The surface this nanobody covers on the DUF4440 domain-containing protein from Shewanella is mostly helical and lies near the N-terminus, with neighbouring loops and strands completing the patch. It mixes aliphatic side chains with exposed glutamates.

Target sequence: MRQTIIELELALLSPEVRCDANVLDELIHADFLEVGATGMSFGKPEVLARLPKEKPPAFKISDMQYRLLSENLAQLNYRACFKPVNEVDKRYSLRTSLWKCDGGRWQMIYHQGTPCAPFF

Starting nanobody: QVQLVESGGGMVQPGGSLRLSCAASGFTLSSRTSSWVRRAPGKGPEWVSTINWKDGKISYADSVKGRFTISRDNAKNTLYLQMNSLKPEDTALYYCATYGEEDDTIEFHWGQGTQVTVSS

In silico complex, binder last:
């Protein structure tokens, strides 16, 4: 279960999954909410429109933490950094995702990236 | 560019065996954590097995422990999944997935999958 949730989180960063509308629809919950770094919120329709067009972030991910909050609700927390194209400095963030199991299917229902100071 | 190509799927009777292959090109497979993930009909993606790039640790989902074996041939740049004692529940599209760092850029990739069908 832990590894399934972690693998699904990472799958959303892959270009192959982002370009497969059927897999994306299976991974994102109908009630999905994303809170972006600028404080803007997005739902499932906006994310399904964006991910196929967006270049996947080249994230370095570390300190993955998993919490099973109930038999059908899991939380991931991790550290991410990436270097934007044509910039010298890396950007750092803390990430939170919630995954909900409905009818035997795990789907991301929440994602938030919080910008933060560099970490090591 | 980077590509993962799965093969070795097919139809097999319950109790049978198959060996899946995942040929990697455009990168060195041994420098990445590699996983098998499956999508069964009517279900979301499920993690099957992982081999960690750094310490070589191997892990399996409880549903496949003792029946499936992940391995890697670095000379052929190929990941394998040996599947024994197959059950109808193992019927799925099987994906090879890689995660890891090349330079300061982390890339996550899935292949296109190979179909395994277990039925009488």
């Amino acid at each position: 279960m832990r590894q399934t949730i972690i693998e699904l989180e990472l799958a959303l960063l892959s270009p192959e999954v982002r370009c497969d509308a059927n897999v994306l629809d299976e991974l994102i919950h109908a009630d999905f909410l994303e809170v972006g770094a600028t404080g803007m919120s997005f739902g499932k329709p906006e994310v399904l429109a964006r991910l196929p067009k967006e270049k996947p972030p080249a994230f370095k991910i570390s300190d993955m933490q998993y919490r099973l909050l109930s038999e059908n609700l899991a939380q991931l927390n991790y550290r991410a950094c990436f270097k934007p194209v044509n910039e010298v400095d890396k950007r750092y963030s803390l990430r939170t995702s919630l995954w909900k199991c409905d009818g035997g299917r795990w789907q991301m229902i929440y994602h938030q990236g919080t910008p933060c100071a560099p970490f090591f | 560019q980077v590509q993962l190509v799965e093969s070795g799927g097919g139809m097999v009777q319950p109790g049978g065996s198959l060996r899946l292959s995942c040929a990697a090109s455009g990168f060195t497979l041994s420098s990445r954590t590699s996983s098998w993930v499956r999508r069964a009909p009517g279900k979301g993606p499920e993690w099957v097995s992982t081999i960690n790039w750094k310490d070589g640790k191997i892990s399996y989902a409880d549903s496949v422990k003792g029946r499936f074996t992940i391995s890697r041939d670095n000379a052929k740049n190929t990941l394998y999944l040996q599947m024994n004692s197959l059950k109808p529940e193992d019927t799925a599209l099987y994906y090879c997935a890689t995660y890891g760092e090349e330079d300061d850029t982390i890339e996550f990739h899935w292949g296109q999958g190979t179909q395994v069908t277990v039925s009488s």

All structures and binding changes here are computed, not measured at the bench. Numbering runs sequentially along each chain and follows no antibody scheme.

In the starting model, the binder's Ser35 and Tyr99 hydrogen-bond to target Glu7, while its Phe108, His109 and Trp110 lie along the target from Leu10 to Val17. The framework also brings Trp47 against the target's first helix and Arg39 into a salt bridge with target Glu26.

The predicted status of p.Ser34Met, in CDR1, is improved affinity over the starting design. Neither serine nor methionine holds a steady contact with the target, but binder Trp110 now rests against target Val23, so the benefit may be indirect. This variant becomes the current lead.

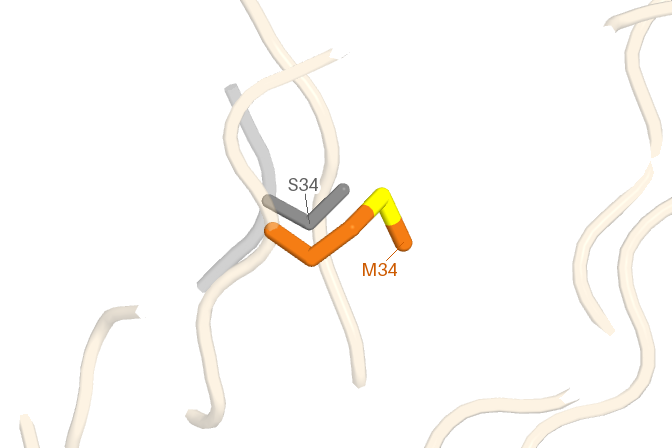
Close-up of p.Ser34Met, with the old side chain gray and the new one orange; target residues, blue in these views, are too distant to appear. Only one of the repeated predictions is pictured each time, with dashes for its possible hydrogen bonds; only those that persist from model to model count as bonds in the text.

Introducing p.Gly100Ser into CDR3 lowers predicted affinity. Neither residue engages the target consistently, so the contacts offer no explanation. The loop may need a backbone conformation that glycine adopts more easily, and Gly100 stays.

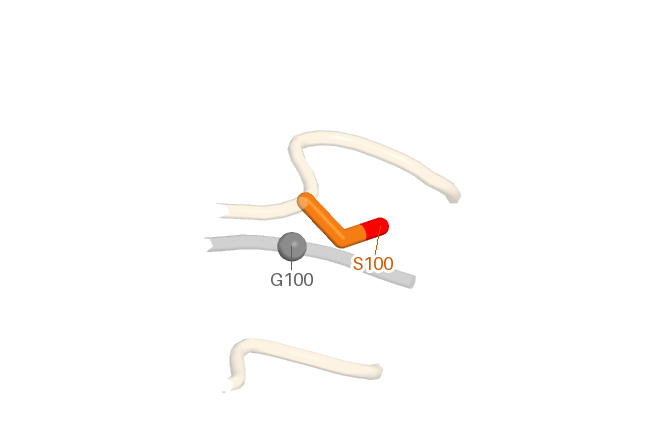
Close-up of p.Gly100Ser, with no target residue near enough to draw.

As a result of p.Tyr99Ile, also in CDR3, much of the predicted affinity is lost. The tyrosine hydrogen-bonds to target Glu7 and lies against both Glu7 and Leu10, whereas the isoleucine variant cannot be placed reliably on the target. A short, branched side chain presumably replaces neither the ring's surface nor the hydroxyl.

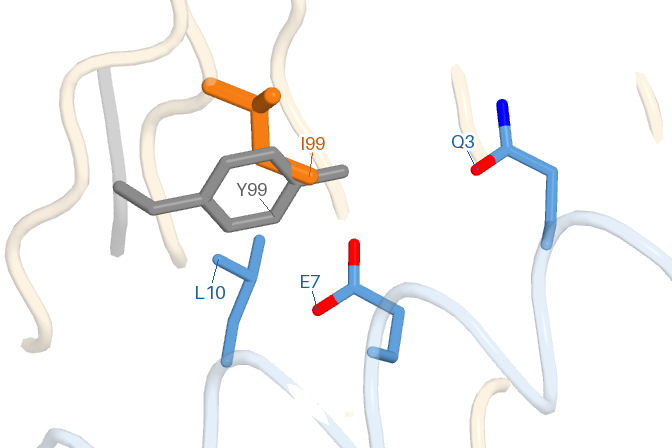
The p.Tyr99Ile site with target Gln3, Glu7 and Leu10.

Variant p.Phe108Tyr, modelled against the target, shows a gain in affinity. This CDR3 ring keeps its packing with target Leu10, Leu13 and Ser14, gives up Ile61, and adds a hydrogen bond to the backbone of target Phe59. Binder Ile106 also regains a contact with Phe59 seen in the starting model. The new hydroxyl probably ties the ring to a polar group at the rim of a hydrophobic patch, and the mutation is carried forward.

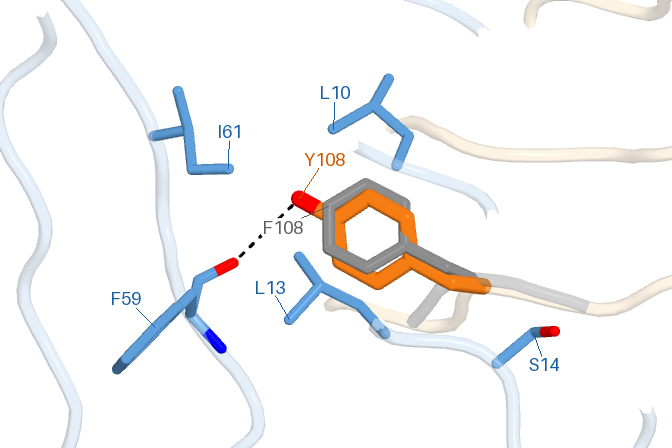
The p.Phe108Tyr site with target Leu10, Leu13, Ser14, Phe59 and Ile61.

In the p.Arg32Tyr variant, predicted recognition of the target is poorer than in the current lead. This CDR1 position has no stable target contact before or after, yet target Phe59 loses both its packing with binder Ile106 and its backbone hydrogen bond with binder Tyr108. That suggests a disturbance passed from CDR1 to CDR3.

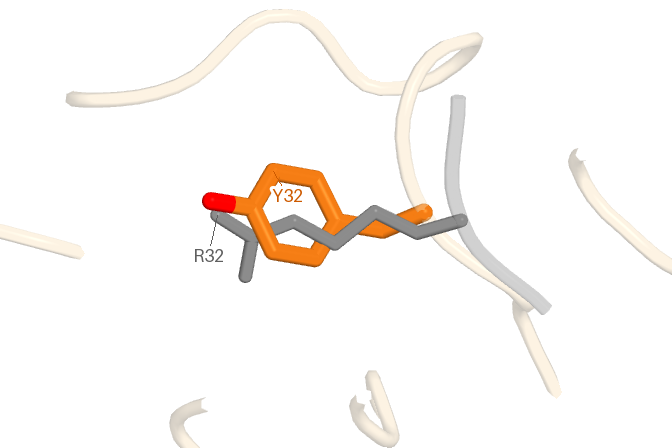
Close-up of p.Arg32Tyr, with no target residue within drawing range.

In CDR2, p.Trp53Arg likely disfavors complex formation, according to the prediction. Neither side chain settles against the target, which leaves the result unexplained by contacts. Exchanging a large aromatic for a flexible cation could affect the loop itself.

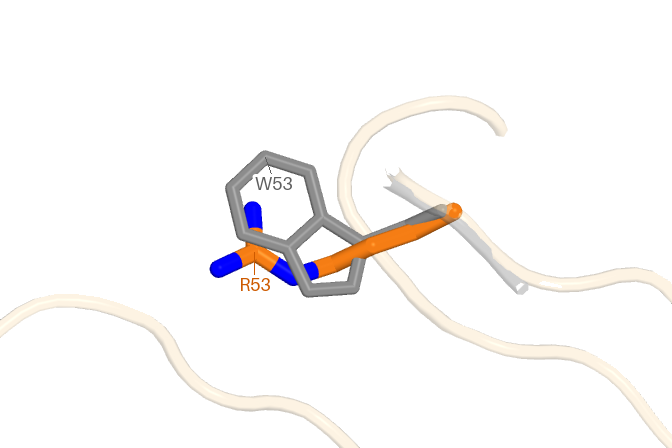
Close-up of p.Trp53Arg, with no target residue close enough to show.

For p.Tyr99Arg, the computed verdict is greatly diminished affinity. In the current lead, Tyr99 hydrogen-bonds to target Gln3 and Glu7 and packs against Glu7 and Leu10; with arginine, no convincing complex emerges. Arginine could in principle pair with the glutamate, but complementary charge apparently cannot stand in for a rigid ring.

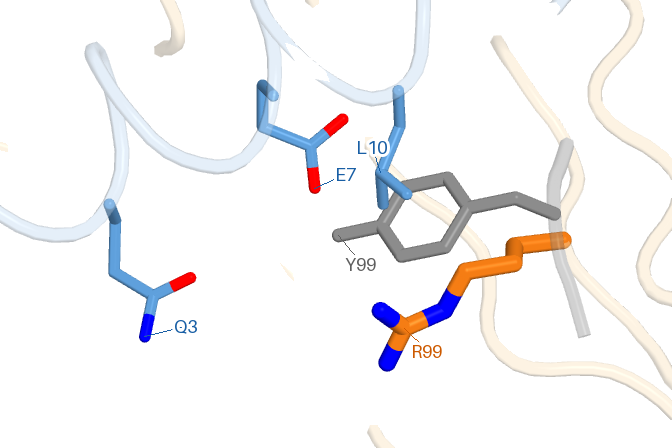
The p.Tyr99Arg site with target Gln3, Glu7 and Leu10.

Introducing p.Tyr99Phe lowers the binder's expected affinity. The ring still sits against target Glu7 and Leu10, but the hydrogen bonds to Gln3 and Glu7 go with the hydroxyl. Elsewhere, binder Pro45 gains contact with target Leu8, and binder Asp104 loses a salt bridge to target Lys60. The penalty is milder than with isoleucine or arginine, suggesting that ring and hydroxyl each contribute.

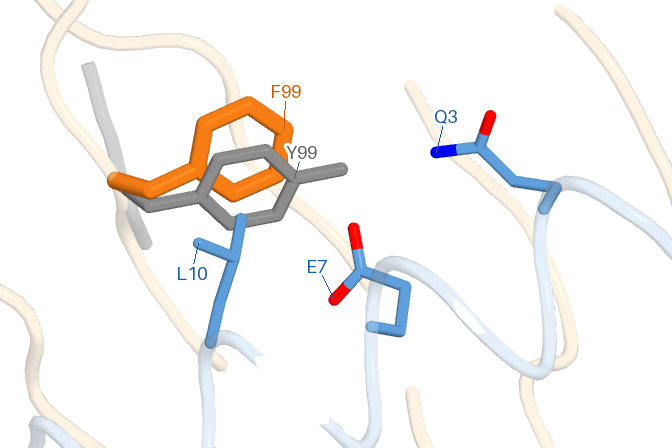
The p.Tyr99Phe site with target Gln3, Glu7 and Leu10.

As a result of p.Ser35His, in CDR1, predicted affinity falls sharply. Serine hydrogen-bonds to target Glu7, and the histidine variant has no dependable binding geometry. Since binder Trp47 and Tyr99 converge on the same glutamate, there may be too little room for an imidazole.

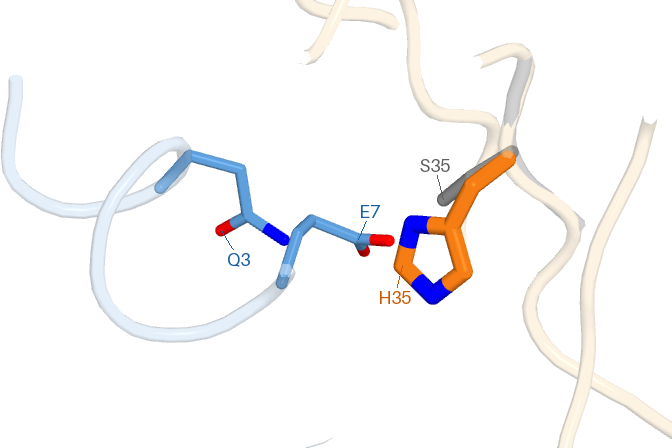
The p.Ser35His variant laid onto the earlier design's pose, with target Gln3 and Glu7.

Variant p.Ser59Leu, in the binder's CDR2, comes out with a gain in predicted affinity. Serine only grazes target Gln3, whereas leucine reaches far enough to pack against it, plausibly covering the glutamine's methylene groups. Binder Ile106 loses its contact with target Phe59, so that contact appears dispensable. Leu59 joins Met34 and Tyr108 in the current lead.

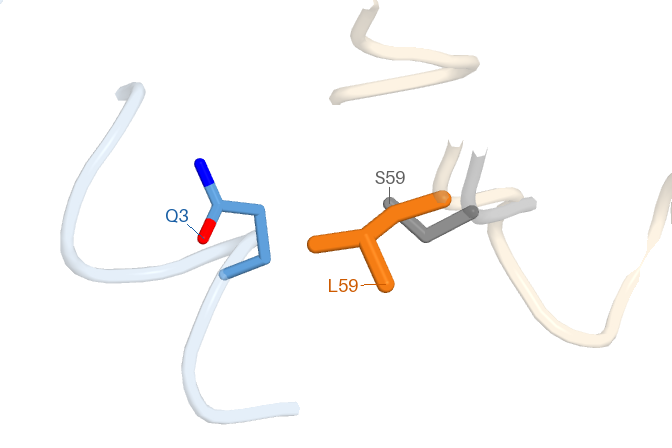
The p.Ser59Leu site with target Gln3.

In the p.Tyr99Lys variant, modelled recognition is far poorer than in the current lead. Tyrosine provides the hydrogen bond to target Glu7 and the packing with Glu7 and Leu10, while lysine yields no trustworthy arrangement of the complex. As with arginine, a flexible cation seems a poor substitute, even beside an acidic residue.

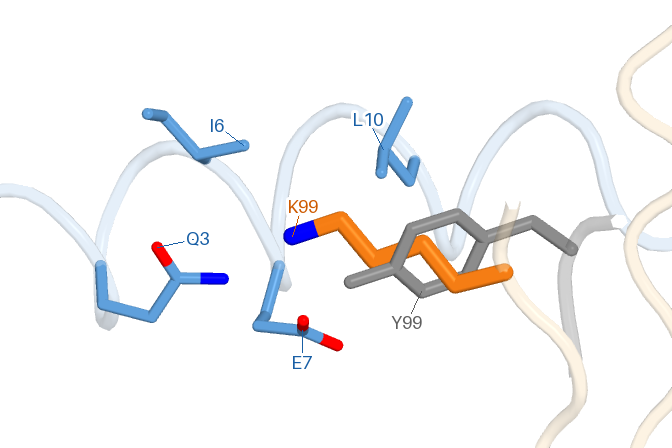
The p.Tyr99Lys variant laid onto the earlier design's pose, with target Gln3, Ile6, Glu7 and Leu10.

The CDR3 mutation p.His109Gln is predicted to disfavor complex formation strongly. Histidine lies against target Pro15 and Glu16 and hydrogen-bonds to Glu16; the glutamine variant's placement is too uncertain to assign contacts. Glutamine can also donate a hydrogen bond, so the flat shape of the imidazole, or its capacity to carry charge, may be what matters.

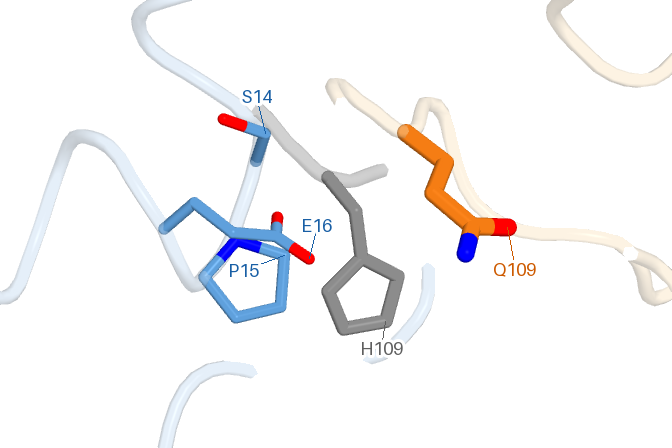
The p.His109Gln site with target Ser14, Pro15 and Glu16.

The status of p.Tyr99Arg, now made in the lead containing Leu59, is again greatly diminished predicted affinity. Tyrosine's contacts with target Glu7 and Leu10 give way to a complex that cannot be modelled with confidence. The added packing from CDR2 evidently does not compensate.

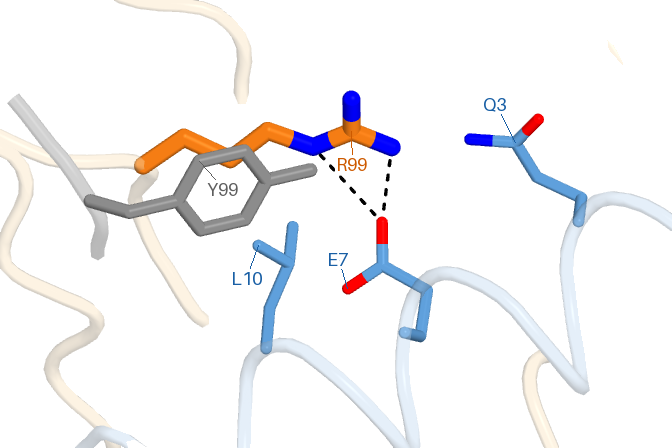
Close-up of p.Tyr99Arg beside target Gln3, Glu7 and Leu10.

Introducing the reversion p.Tyr108Phe lowers computed affinity. Phenylalanine still contacts target Leu10, Leu13 and Ser14 and also leans on Phe59, but it cannot hydrogen-bond to that residue's backbone. Adding the hydroxyl helps and removing it hurts, which supports that bond as the source of tyrosine's advantage.

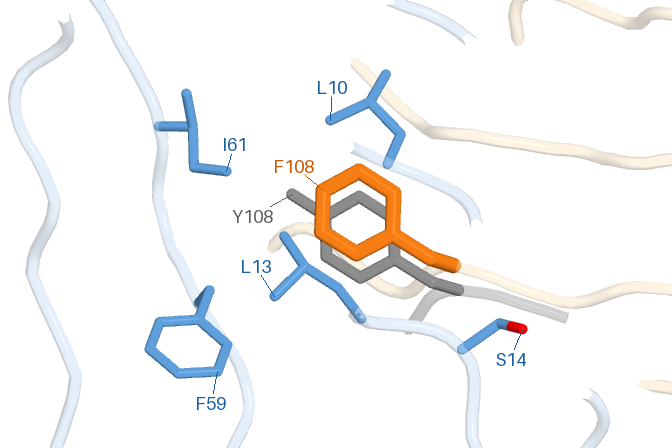
The p.Tyr108Phe site with target Leu10, Leu13, Ser14, Phe59 and Ile61.

As a result of p.Tyr99Phe in this newer lead, predicted affinity declines. The ring keeps target Glu7 and Leu10 and adds Ile6, and binder Ile106 recovers its contact with target Phe59. The extra packing apparently does not repay the missing hydrogen bond to Glu7.

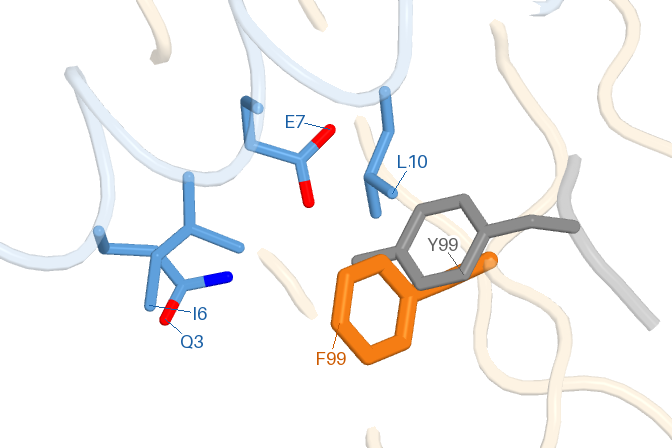
The p.Tyr99Phe site with target Gln3, Ile6, Glu7 and Leu10.

Variant p.Tyr108Leu, modelled against the target, shows a large loss in affinity. Tyrosine spans target Leu10, Leu13 and Ser14 and reaches the Phe59 backbone, whereas leucine gives no well-defined complex. Hydrophobicity alone seems insufficient; given the milder loss with phenylalanine, the site probably needs the length and flat face of a ring.

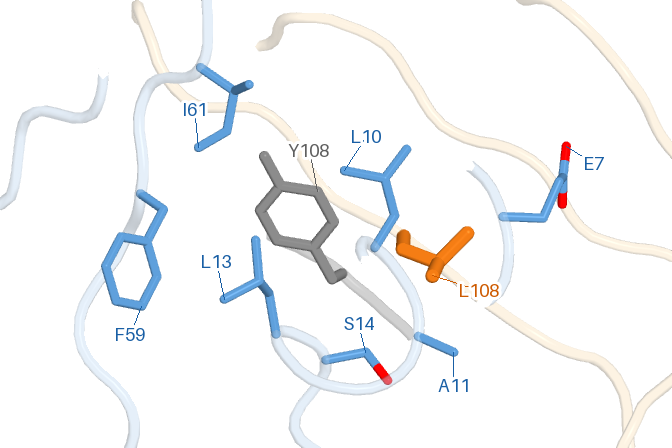
The p.Tyr108Leu site with nearby target residues including Leu10, Leu13, Ser14, Phe59 and Ile61.

In the p.Tyr108Glu variant, predicted recognition is far poorer than in the current lead. The ring that covers target Leu10, Leu13 and Ser14 is gone, along with the hydroxyl that bonds to Phe59, and no credible binding mode is found. A carboxylate would likely be costly to bury against leucines, particularly on an already acidic surface.

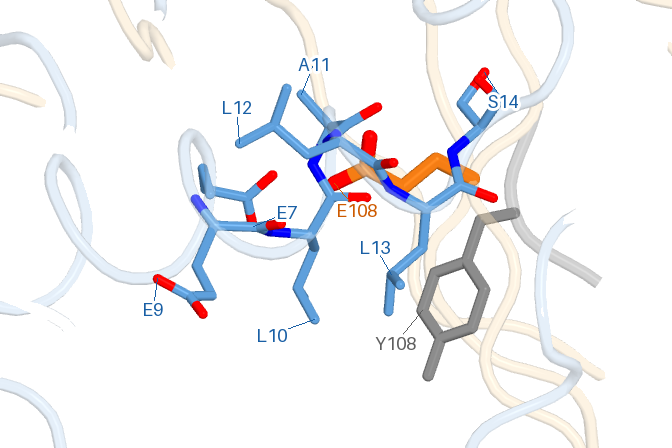
The p.Tyr108Glu variant laid onto the earlier design's pose, with target residues including Glu7, Glu9, Leu10, Leu13 and Ser14.

The best design overall carries p.Ser34Met, p.Ser59Leu and p.Phe108Tyr. It is predicted to bind far better than the starting nanobody, and its interface is modelled with confidence.

Final nanobody: QVQLVESGGGMVQPGGSLRLSCAASGFTLSSRTMSWVRRAPGKGPEWVSTINWKDGKILYADSVKGRFTISRDNAKNTLYLQMNSLKPEDTALYYCATYGEEDDTIEYHWGQGTQVTVSS

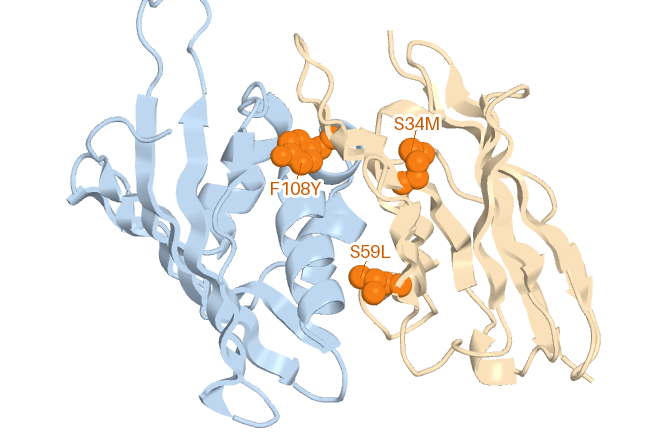
The whole final complex, with the target pale blue, the binder pale orange and the side chains that differ from the start as orange spheres.

The predictions favor a binder that meets this target with rings that both pack and hydrogen-bond. Binder position 99 does best with tyrosine, for target Glu7 and Leu10, and so does position 108, for the target's Leu10, Leu13 and Phe59 backbone. Histidine is preferred at 109, against target Pro15 and Glu16, and a small hydroxyl side chain at 35, bonded to target Glu7, as binder Thr50 also is in the final model. Around this core, leucine at binder position 59 adds packing with target Gln3, and methionine at 34 seems to help indirectly. Framework Arg39, Gly42, Pro45, Trp47 and Trp110 supply further contacts, although no variant tests them.

The substitutions to avoid, by the same predictions, are aliphatic or charged replacements for either tyrosine, a bulky histidine at 35 and glutamine at 109. Phenylalanine in place of either tyrosine costs less but still costs. Binder Arg32, Trp53 and Gly100 also fare better than the replacements tried, so a position without steady target contacts is not necessarily free to change.